A binder that settles on the face of a β-sheet has to cover greasy side chains without stranding the charged ones among them. The site considered here, on a SmpA/OmlA domain-containing lipoprotein from Thalassospira, posed that problem: its strands and neighbouring loops mix aromatic and aliphatic residues with acids and bases. The binder was a nanobody. All structures and binding effects described here were computed, and none was measured.

Target sequence: MPPHVKAIIAPLLAILLISCDDGTGYYREKINELVPIGTTEQVTLEEVTGIGWIYTYDPLDNSYLVYDPKQNENTFVRVGIKIYLDDQRKVKNINIRSFANFM

Starting nanobody: EVQLVESGGGLVQPGGSLRLSCVGSGRLSSIDGLGWYRQAPGQEPEFLARIFPNGQTLYADSVKGRFTISRDLAKSTVYLQMDYLKPEDTAVYYCNALLLRYGEEAWGQGTQVTVSS

The two are predicted to dock like this:
């Protein structure tokens, strides 16, 4: 749904937002199943690579950027996953977002 | 932030080979994947190949076995080796970079490949 729909009609937009899928639902369900809060770094990376996803470590915030490469067939929407670690290198938070890109 | 420039396109006969280059500049450490797409007139863009920071590669089924993606990190360059070219491979070829931590992608200007007898 384009961002300008928010400015058109608030009540209708609220109904549409309840039913809209921003592309993150599958990824949220999948990552929560594989990598619950408290999962160790090693198990996290094993689970992610075990389903064919890739990762890159970000030392600035002690996180892993995780990406499902099957998304390459979609030129318009991407989903990124950031898995944050605590001081004991266990999962403390997971952030999932989608973003649009137009060629 | 990141600029990509493709080169190496041209006219080639069916069955021939061509190597495309994509030179990157800017914040290259921010790149989470480098890839190639193509678009023929009147068609939707088509994903071809991608290489990830860990060296893992991915290919579309339509080009698997004929196209090879590679990189030269010292030259900040990604390549697409295209073998056994067919008239159906005629398109503009685009280089693409994923900048996932910024929610962005970068695209080059494209290079024309024409396969014709």
């Amino acid at each position: 749904m384009p961002p300008h729909v928010k400015a058109i009609i608030a009540p209708l937009l609220a109904i549409l937002l309840i039913s809209c899928d921003d592309g993150t639902g599958y990824y949220r369900e999948k990552i929560n199943e594989l990598v619950p809060i408290g999962t160790t770094e090693q198990v996290t990376l094993e689970e992610v690579t075990g389903i064919g996803w890739i990762y890159t470590y970000d030392p600035l915030d002690n996180s892993y950027l995780v990406y499902d490469p099957k998304q390459n067939e979609n030129t318009f929407v991407r989903v990124g996953i950031k898995i944050y670690l605590d001081d004991q290198r266990k999962v403390k938070n997971i952030n999932i977002r989608s973003f649009a890109n137009f060629m | 932030e990141v600029q990509l420039v493709e080169s190496g396109g041209g006219l080639v006969q069916p069955g021939g080979s061509l190597r495309l280059s994509c030179v990157g500049s800017g914040r290259l450490s921010s790149i989470d994947g480098l890839g190639w797409y193509r678009q023929a007139p009147g068609q939707e863009p088509e994903f071809l190949a991608r290489i990830f920071p860990n060296g893992q590669t991915l290919y579309a089924d339509s080009v698997k076995g004929r196209f090879t993606i590679s990189r030269d990190l010292a030259k900040s360059t990604v390549y697409l080796q295209m073998d056994y070219l067919k008239p159906e491979d005629t398109a503009v070829y685009y280089c693409n970079a994923l900048l996932l931590r910024y929610g962005e992608e970068a695209w080059g200007q494209g290079t024309q490949v024409t396969v014709s007898s």

Residues are numbered sequentially along each chain, with no antibody numbering scheme. In the starting model, the binder's CDR2 residue F52 lay against target I54, Y67 and P69, while CDR3 residues L98 and L100 together reached target L65, Y67, R78 and F99. Binder E105 formed a salt bridge with target R78, and framework residues P45, Y94 and W107 surrounded target M103.

In the computational screen, the first candidate, I31L/G33S, was predicted to bind far more strongly than the starting design. Both changes were in CDR1. I31 had made no lasting contact, whereas L31 rested against target T56, D58 and L65. Position 33 had no steady partner as either glycine or serine. Leucine branches farther from the backbone than isoleucine and may have fitted the sheet better, although this pair alone could not assign the credit. It became the best design so far.

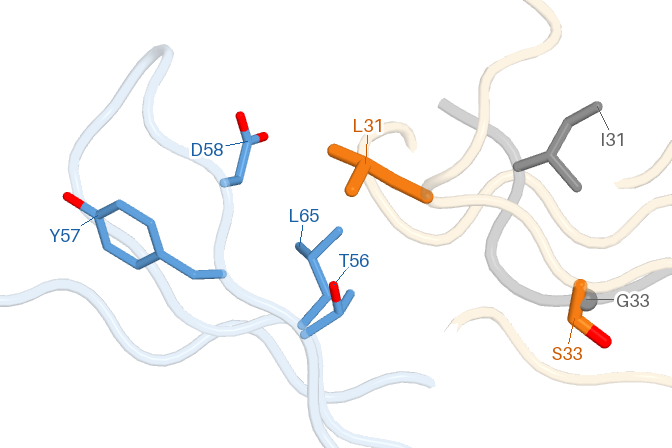
I31L/G33S near target T56, D58 and L65, with the old binder laid onto the new pose, old side chains in gray, new ones in orange and target residues in blue. Each close-up shows one of several predicted models, with close polar atoms joined by dashes; the text counts only contacts that most of the models share.

Candidate R50V/G103L was classed as lowering predicted affinity. In CDR2, R50 had formed a salt bridge with target E73, despite lying near the like charge of target R78, and valine only grazed target N72. In CDR3, L103 reached target G80, N95 and R97, where glycine had offered almost nothing. The binder shifted, and its Y37 lost hydrogen bonds to target E73. Losing that polar anchorage may have outweighed the new packing, but the two changes were not separated. Neither was kept.

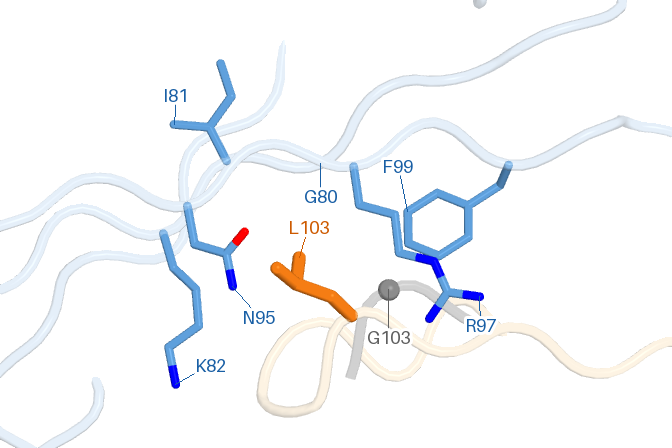
G103L beside target G80, K82, N95, R97 and F99.

G103W amounted to a predicted upgrade to binding. The tryptophan spread across target G80, K82, N95, I96, R97 and F99. A glycine in a strand leaves an opening among its neighbours, and a flat ring plausibly covered the one at target G80 while meeting the hydrocarbon stems of the nearby lysine and arginine. The pose moved too, bringing binder S33 and the backbone of L31 into contact with target Y67. The change was carried forward.

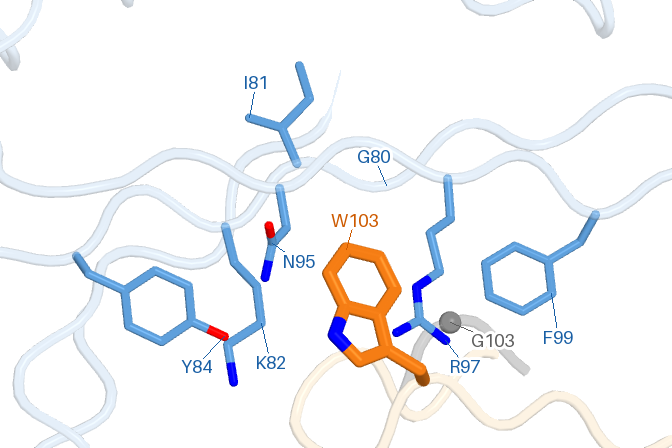
G103W beside target G80, K82, N95, R97 and F99.

With F52P, modelled binding weakened sharply against the best design so far. The phenylalanine had spanned target I54, Y67 and P69, but proline no longer reached P69, and binder L31 and S33 lost their hold on target Y67. Proline is short and constrains the backbone, so it probably could not stand in for a broad aromatic ring. The change was discarded.

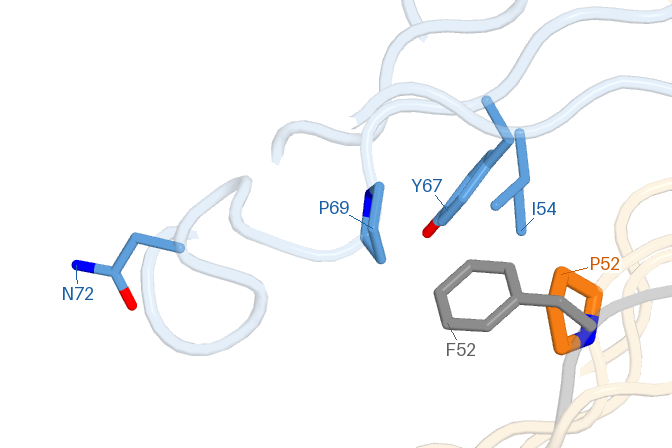
F52P beside target I54, Y67 and P69.

Introducing R101W/E105W greatly lowered predicted binding. Each CDR3 residue had supplied a salt bridge, R101 to target D58 and E105 to target R78. R101 had also touched target L60 and hydrogen-bonded through its backbone to target K82. The candidate could not be placed reliably on the target, so there were no new contacts to read. Lost charge pairing or added bulk could have been responsible, and both changes were dropped.

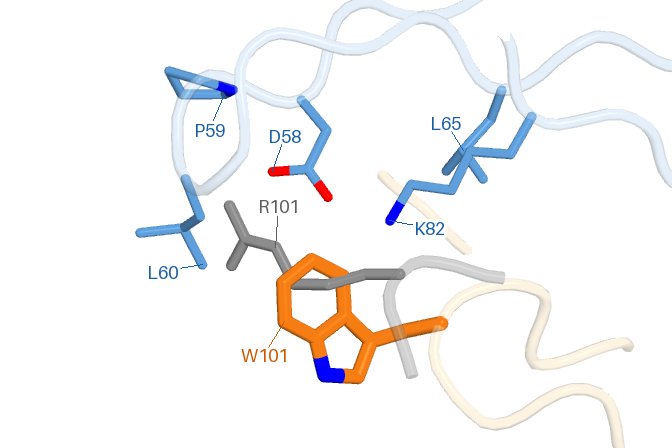
R101W beside target D58, L60, L65 and K82.

For N54E, computed binding was on par with that of the best design so far. This CDR2 asparagine had leaned on target I54, while glutamate instead touched and hydrogen-bonded to target T56. One modest contact seemed to have been traded for another, and the asparagine stayed.

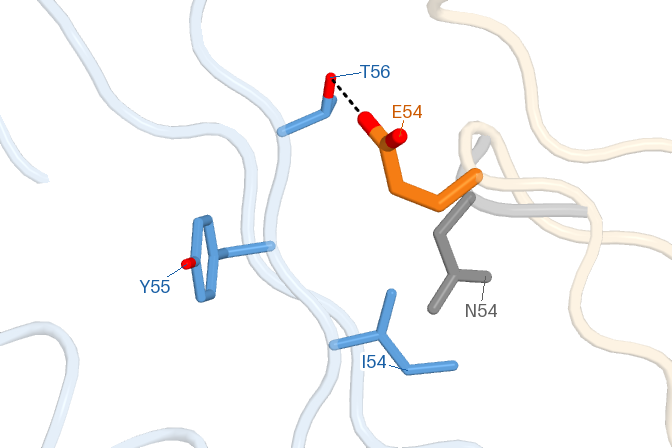
N54E beside target I54, Y55 and T56.

S33V was predicted to weaken binding. Valine met target Y67 just as serine had, but elsewhere binder F47 lost target N72 and binder Q56 lost target I54. A side chain branched close to the backbone may have been awkward in this space, though the contacts did not show a clear cause. Serine was retained.

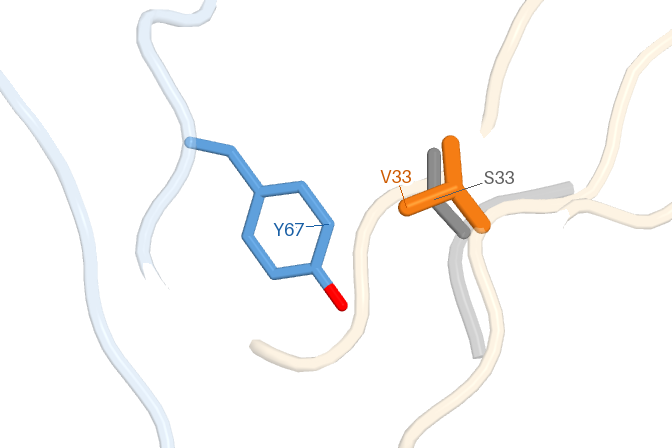
S33V beside target Y67.

Candidate F52M was rated as affinity-lowering in the predictions. Methionine reached the same target residues as phenylalanine, I54, Y67 and P69, yet binder L31 and S33 again lost their contacts with target Y67. Touching the same partners need not mean fitting them equally well, and a flexible chain probably supported this patch less firmly than a rigid ring. F52 remained.

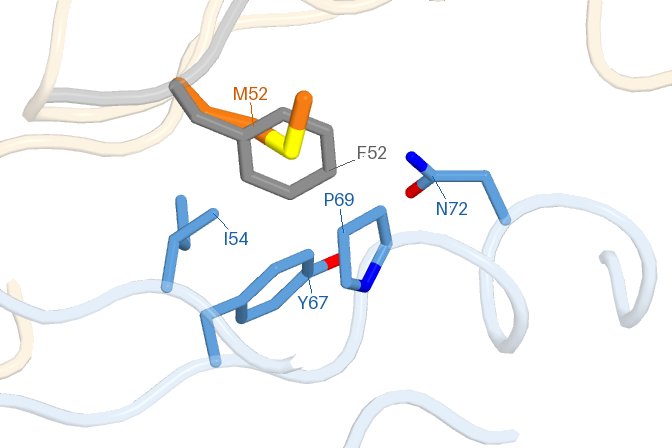
F52M beside target I54, Y67 and P69.

E105M counted as an upgrade to modelled binding. Glutamate had paired with target R78 and touched target F99. Methionine gave up the salt bridge, kept F99 and added target N101, while binder Y37 exchanged its hydrogen bond to target R78 for bonds to target E73. Burying a carboxylate costs it its water, which a salt bridge does not always repay, so a nonpolar chain may have suited the aromatic neighbour better. This candidate became the best design so far.

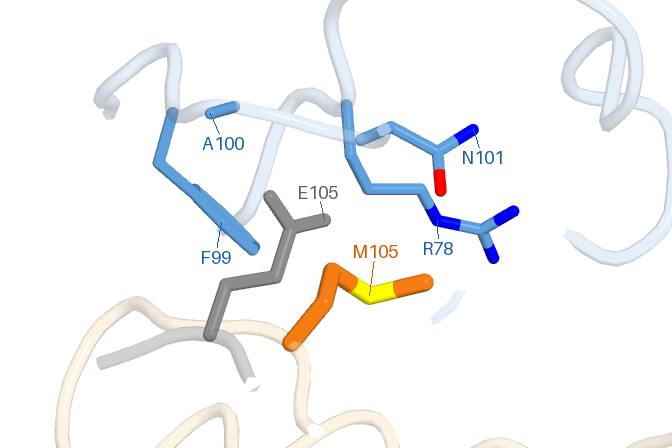
E105M beside target R78, F99 and N101.

With S33F/N54H, predicted binding fell. F33 still met target Y67, but the binder's L31 backbone and P53 both lost contact with that tyrosine. H54 left target I54 and only brushed target Y55 and T56. Crowding at position 33 would agree with the valine result, although the histidine could also have contributed. The pair was set aside.

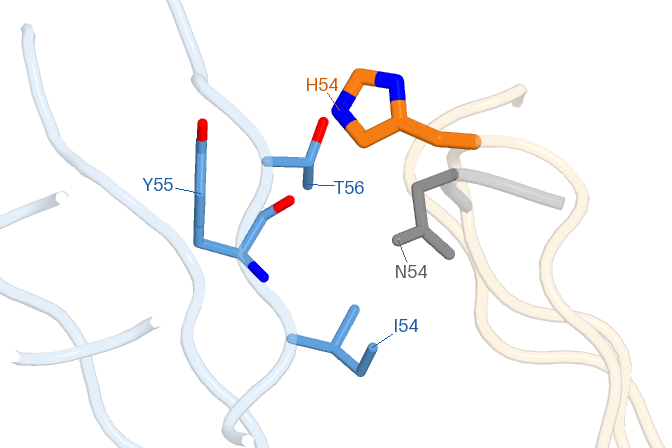
N54H beside target I54, Y55 and T56.

Introducing F52T cut computed binding severely. Threonine retained only target I54, abandoning Y67 and P69, and binder L31 came away from target T56, L65 and Y67. A small polar residue apparently left the hydrophobic patch poorly covered. Together with proline and methionine, it suggested that both the reach and the shape of the ring mattered. The change was not kept.

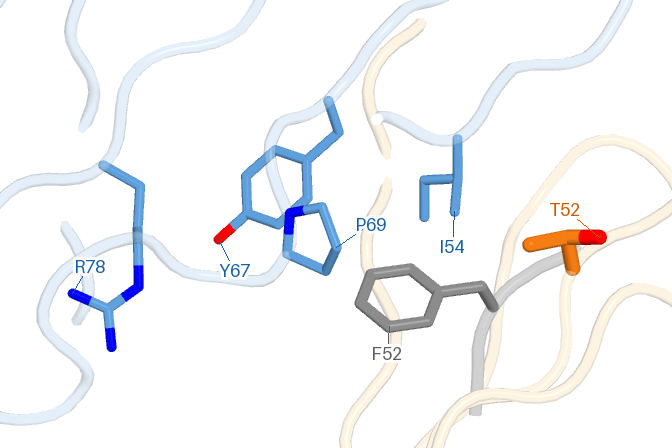
F52T beside target I54, Y67 and P69.

Binding by L98T/R101Y was predicted to be far weaker than that of the best design so far. Binder L98 had sat among target Y67, R78 and F99 in the middle of the site, and R101 had held the salt bridge to target D58. No dependable complex emerged for the candidate. Shrinking a central hydrophobic residue and removing a charge pair were both plausible causes, and neither change went forward.

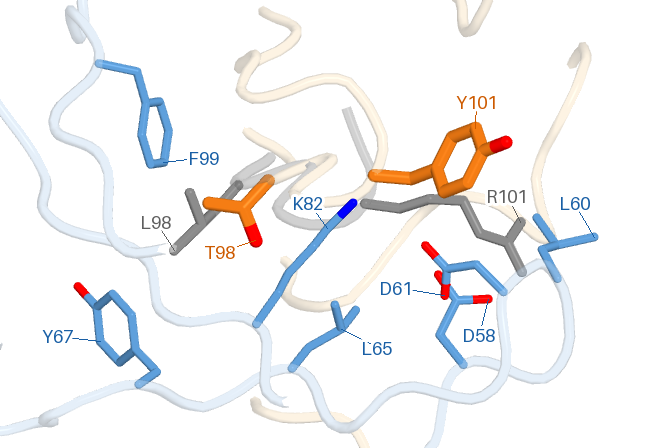
L98T/R101Y near target D58, L60, Y67, K82 and F99.

In the screen, N54I/Y102V was predicted to weaken binding greatly. The new isoleucine lost target I54 and only skimmed target T56, and in CDR3 valine lost the faint contact Y102 had made with target K82. Farther away, binder L31 let go of target L65, and binder Y37 lost its hydrogen bonds to target E73. The small local differences did not explain so large a drop, though altered loop shapes might have. The pair was dropped.

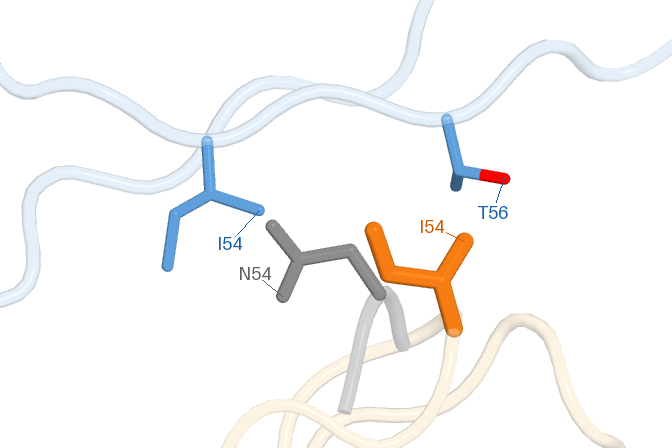
N54I beside target I54 and T56.

Candidate N54S/L100S was classed as strongly affinity-lowering by the calculation. Binder L100 had bridged target L65, Y67, G80 and F99. Serine kept only L65 of these and gained a backbone hydrogen bond to target K82, while binder S54 had no steady partner. The pose shifted, and binder L31 lost target T56 and Y67. Emptying the hydrophobic centre was the likelier cause, but it was not tested alone. Both changes were discarded.

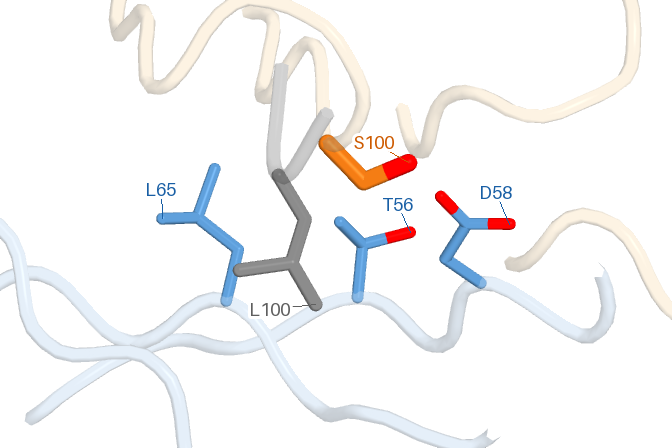
L100S near target T56, D58 and L65, with the old binder laid onto the new pose.

L31I/L100R was a steep downgrade to expected binding. Both leucines had engaged target L65 and Y67, and without them the model found no trustworthy placement for the binder. Arginine would have brought a charge into a largely nonpolar patch, while isoleucine restored the starting side chain at position 31. Either could have done the damage, and the leucines stayed.

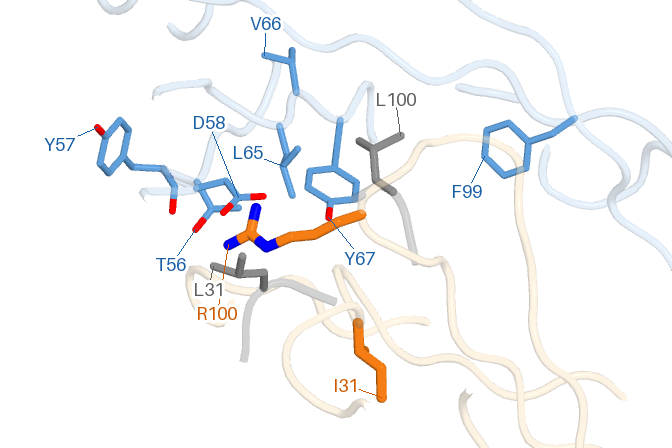
L31I/L100R near target T56, D58, L65, Y67 and F99, with the variant laid onto the earlier design's pose.

With S33G, predicted binding held about steady. Glycine lost the serine's contact with target Y67, and the L31 backbone bond to that residue also disappeared, while binder Y37 gained hydrogen bonds to target R78 and N101. Serine therefore appeared to add little, and smallness seemed to be what this position needed. With no clear gain, S33 was left in place.

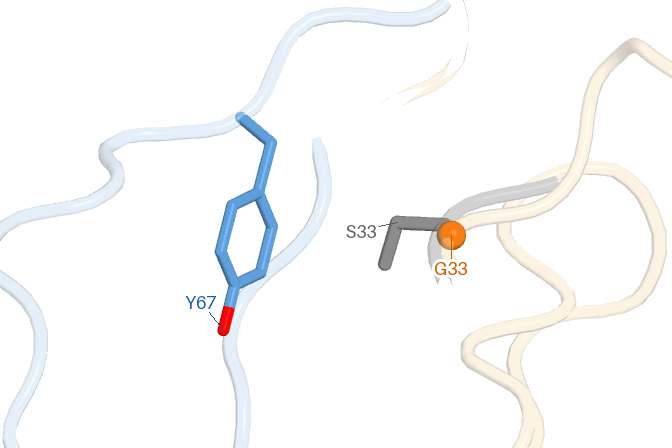
S33G beside target Y67.

Introducing L31I alone lowered modelled binding by a large margin. Leucine had touched target T56, D58 and L65 and made a backbone hydrogen bond to target Y67. Isoleucine held none of these, and binder P53 also lost target T56 and Y67. Because the two side chains are isomers, shape was the likely difference. Read beside the neutral S33G result, this pointed to leucine as the main source of the first candidate's gain, and L31 was retained.

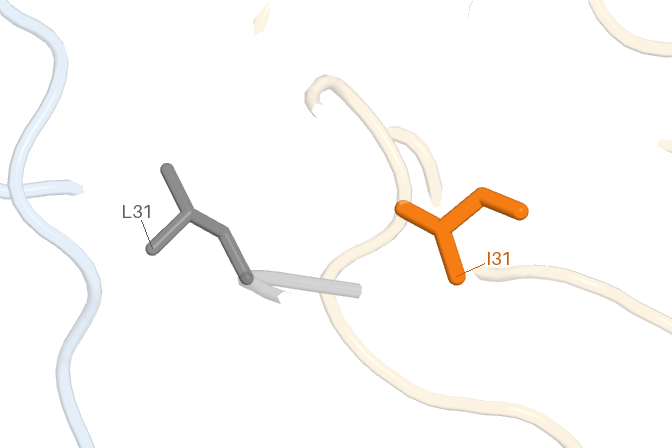
L31I with the old binder laid onto the new pose and no target residues drawn.

For W103F, predicted binding was comparable to that of the best design so far. Phenylalanine covered the same target residues, G80, K82, N95, R97 and F99. A flat aromatic face thus seemed sufficient, with no evident need for the second ring or its nitrogen. Tryptophan stayed.

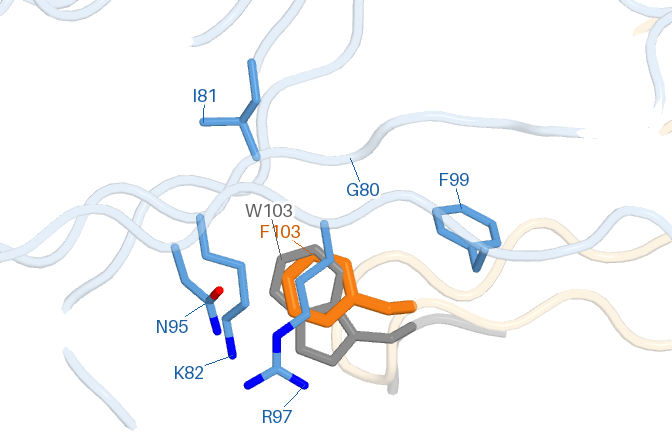
W103F beside target G80, K82, N95, R97 and F99.

P53E was predicted to weaken binding. This CDR2 proline had touched target T56 and Y67, whereas glutamate kept only T56. Binder N54 also lost target I54, and the L31 backbone bond to target Y67 disappeared. Proline may have held the loop in a useful shape while offering nonpolar surface that a flexible acid could not. The change was not adopted.

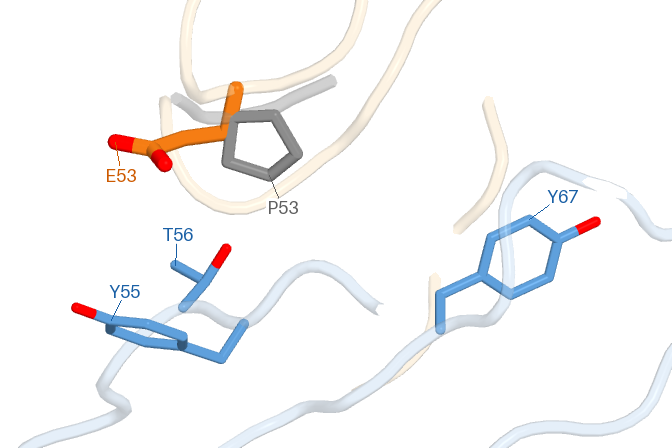
P53E beside target Y55, T56 and Y67.

The best design overall carried I31L/G33S/G103W/E105M. It was predicted to bind far better than the starting nanobody, and its interface was modelled with confidence.

Final nanobody: EVQLVESGGGLVQPGGSLRLSCVGSGRLSSLDSLGWYRQAPGQEPEFLARIFPNGQTLYADSVKGRFTISRDLAKSTVYLQMDYLKPEDTAVYYCNALLLRYWEMAWGQGTQVTVSS

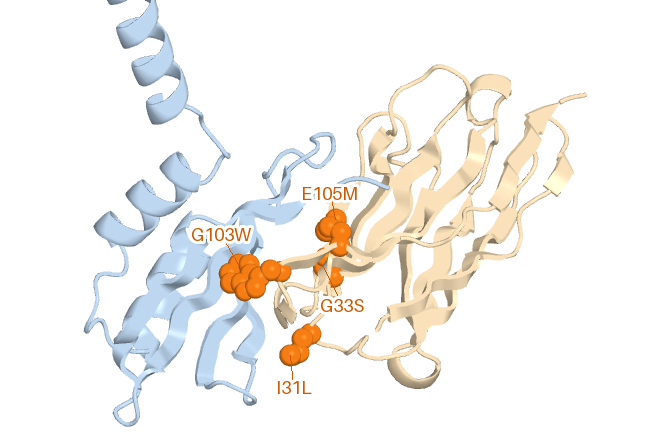
The whole final complex, with the target in pale blue, the binder in pale orange and the side chains that differ from the start as orange spheres.

Taken together, the predictions favored close-fitting nonpolar coverage of the sheet. The clearest preferences were for leucine at binder position 31, against target T56, D58 and L65, and for phenylalanine at 52, over target I54, Y67 and P69, with proline beside it at 53. They also favored an aromatic ring at binder position 103, either tryptophan or phenylalanine, over target G80 and its neighbours. At 105, methionine beside target F99 was preferred to glutamate, even at the cost of a salt bridge.

Binder L98 and L100 covered the centre around target Y67 and F99, while R50 and R101 paired with target E73 and D58. Every candidate that replaced one of these fared worse, but always with a second change, so the case for keeping each was less direct. The framework contacts of P45, Y94 and W107 with target M103 were present in both the starting and final designs, though those residues were never varied.

The predictions argued against isoleucine at binder position 31, the non-aromatic replacements tried at 52, glutamate at 53 and side chains larger than serine at 33. More tentatively, they disfavored polar or charged residues in place of the central leucines. Position 54 accepted glutamate without benefit, and an added hydrogen bond was not in itself enough to improve predicted binding.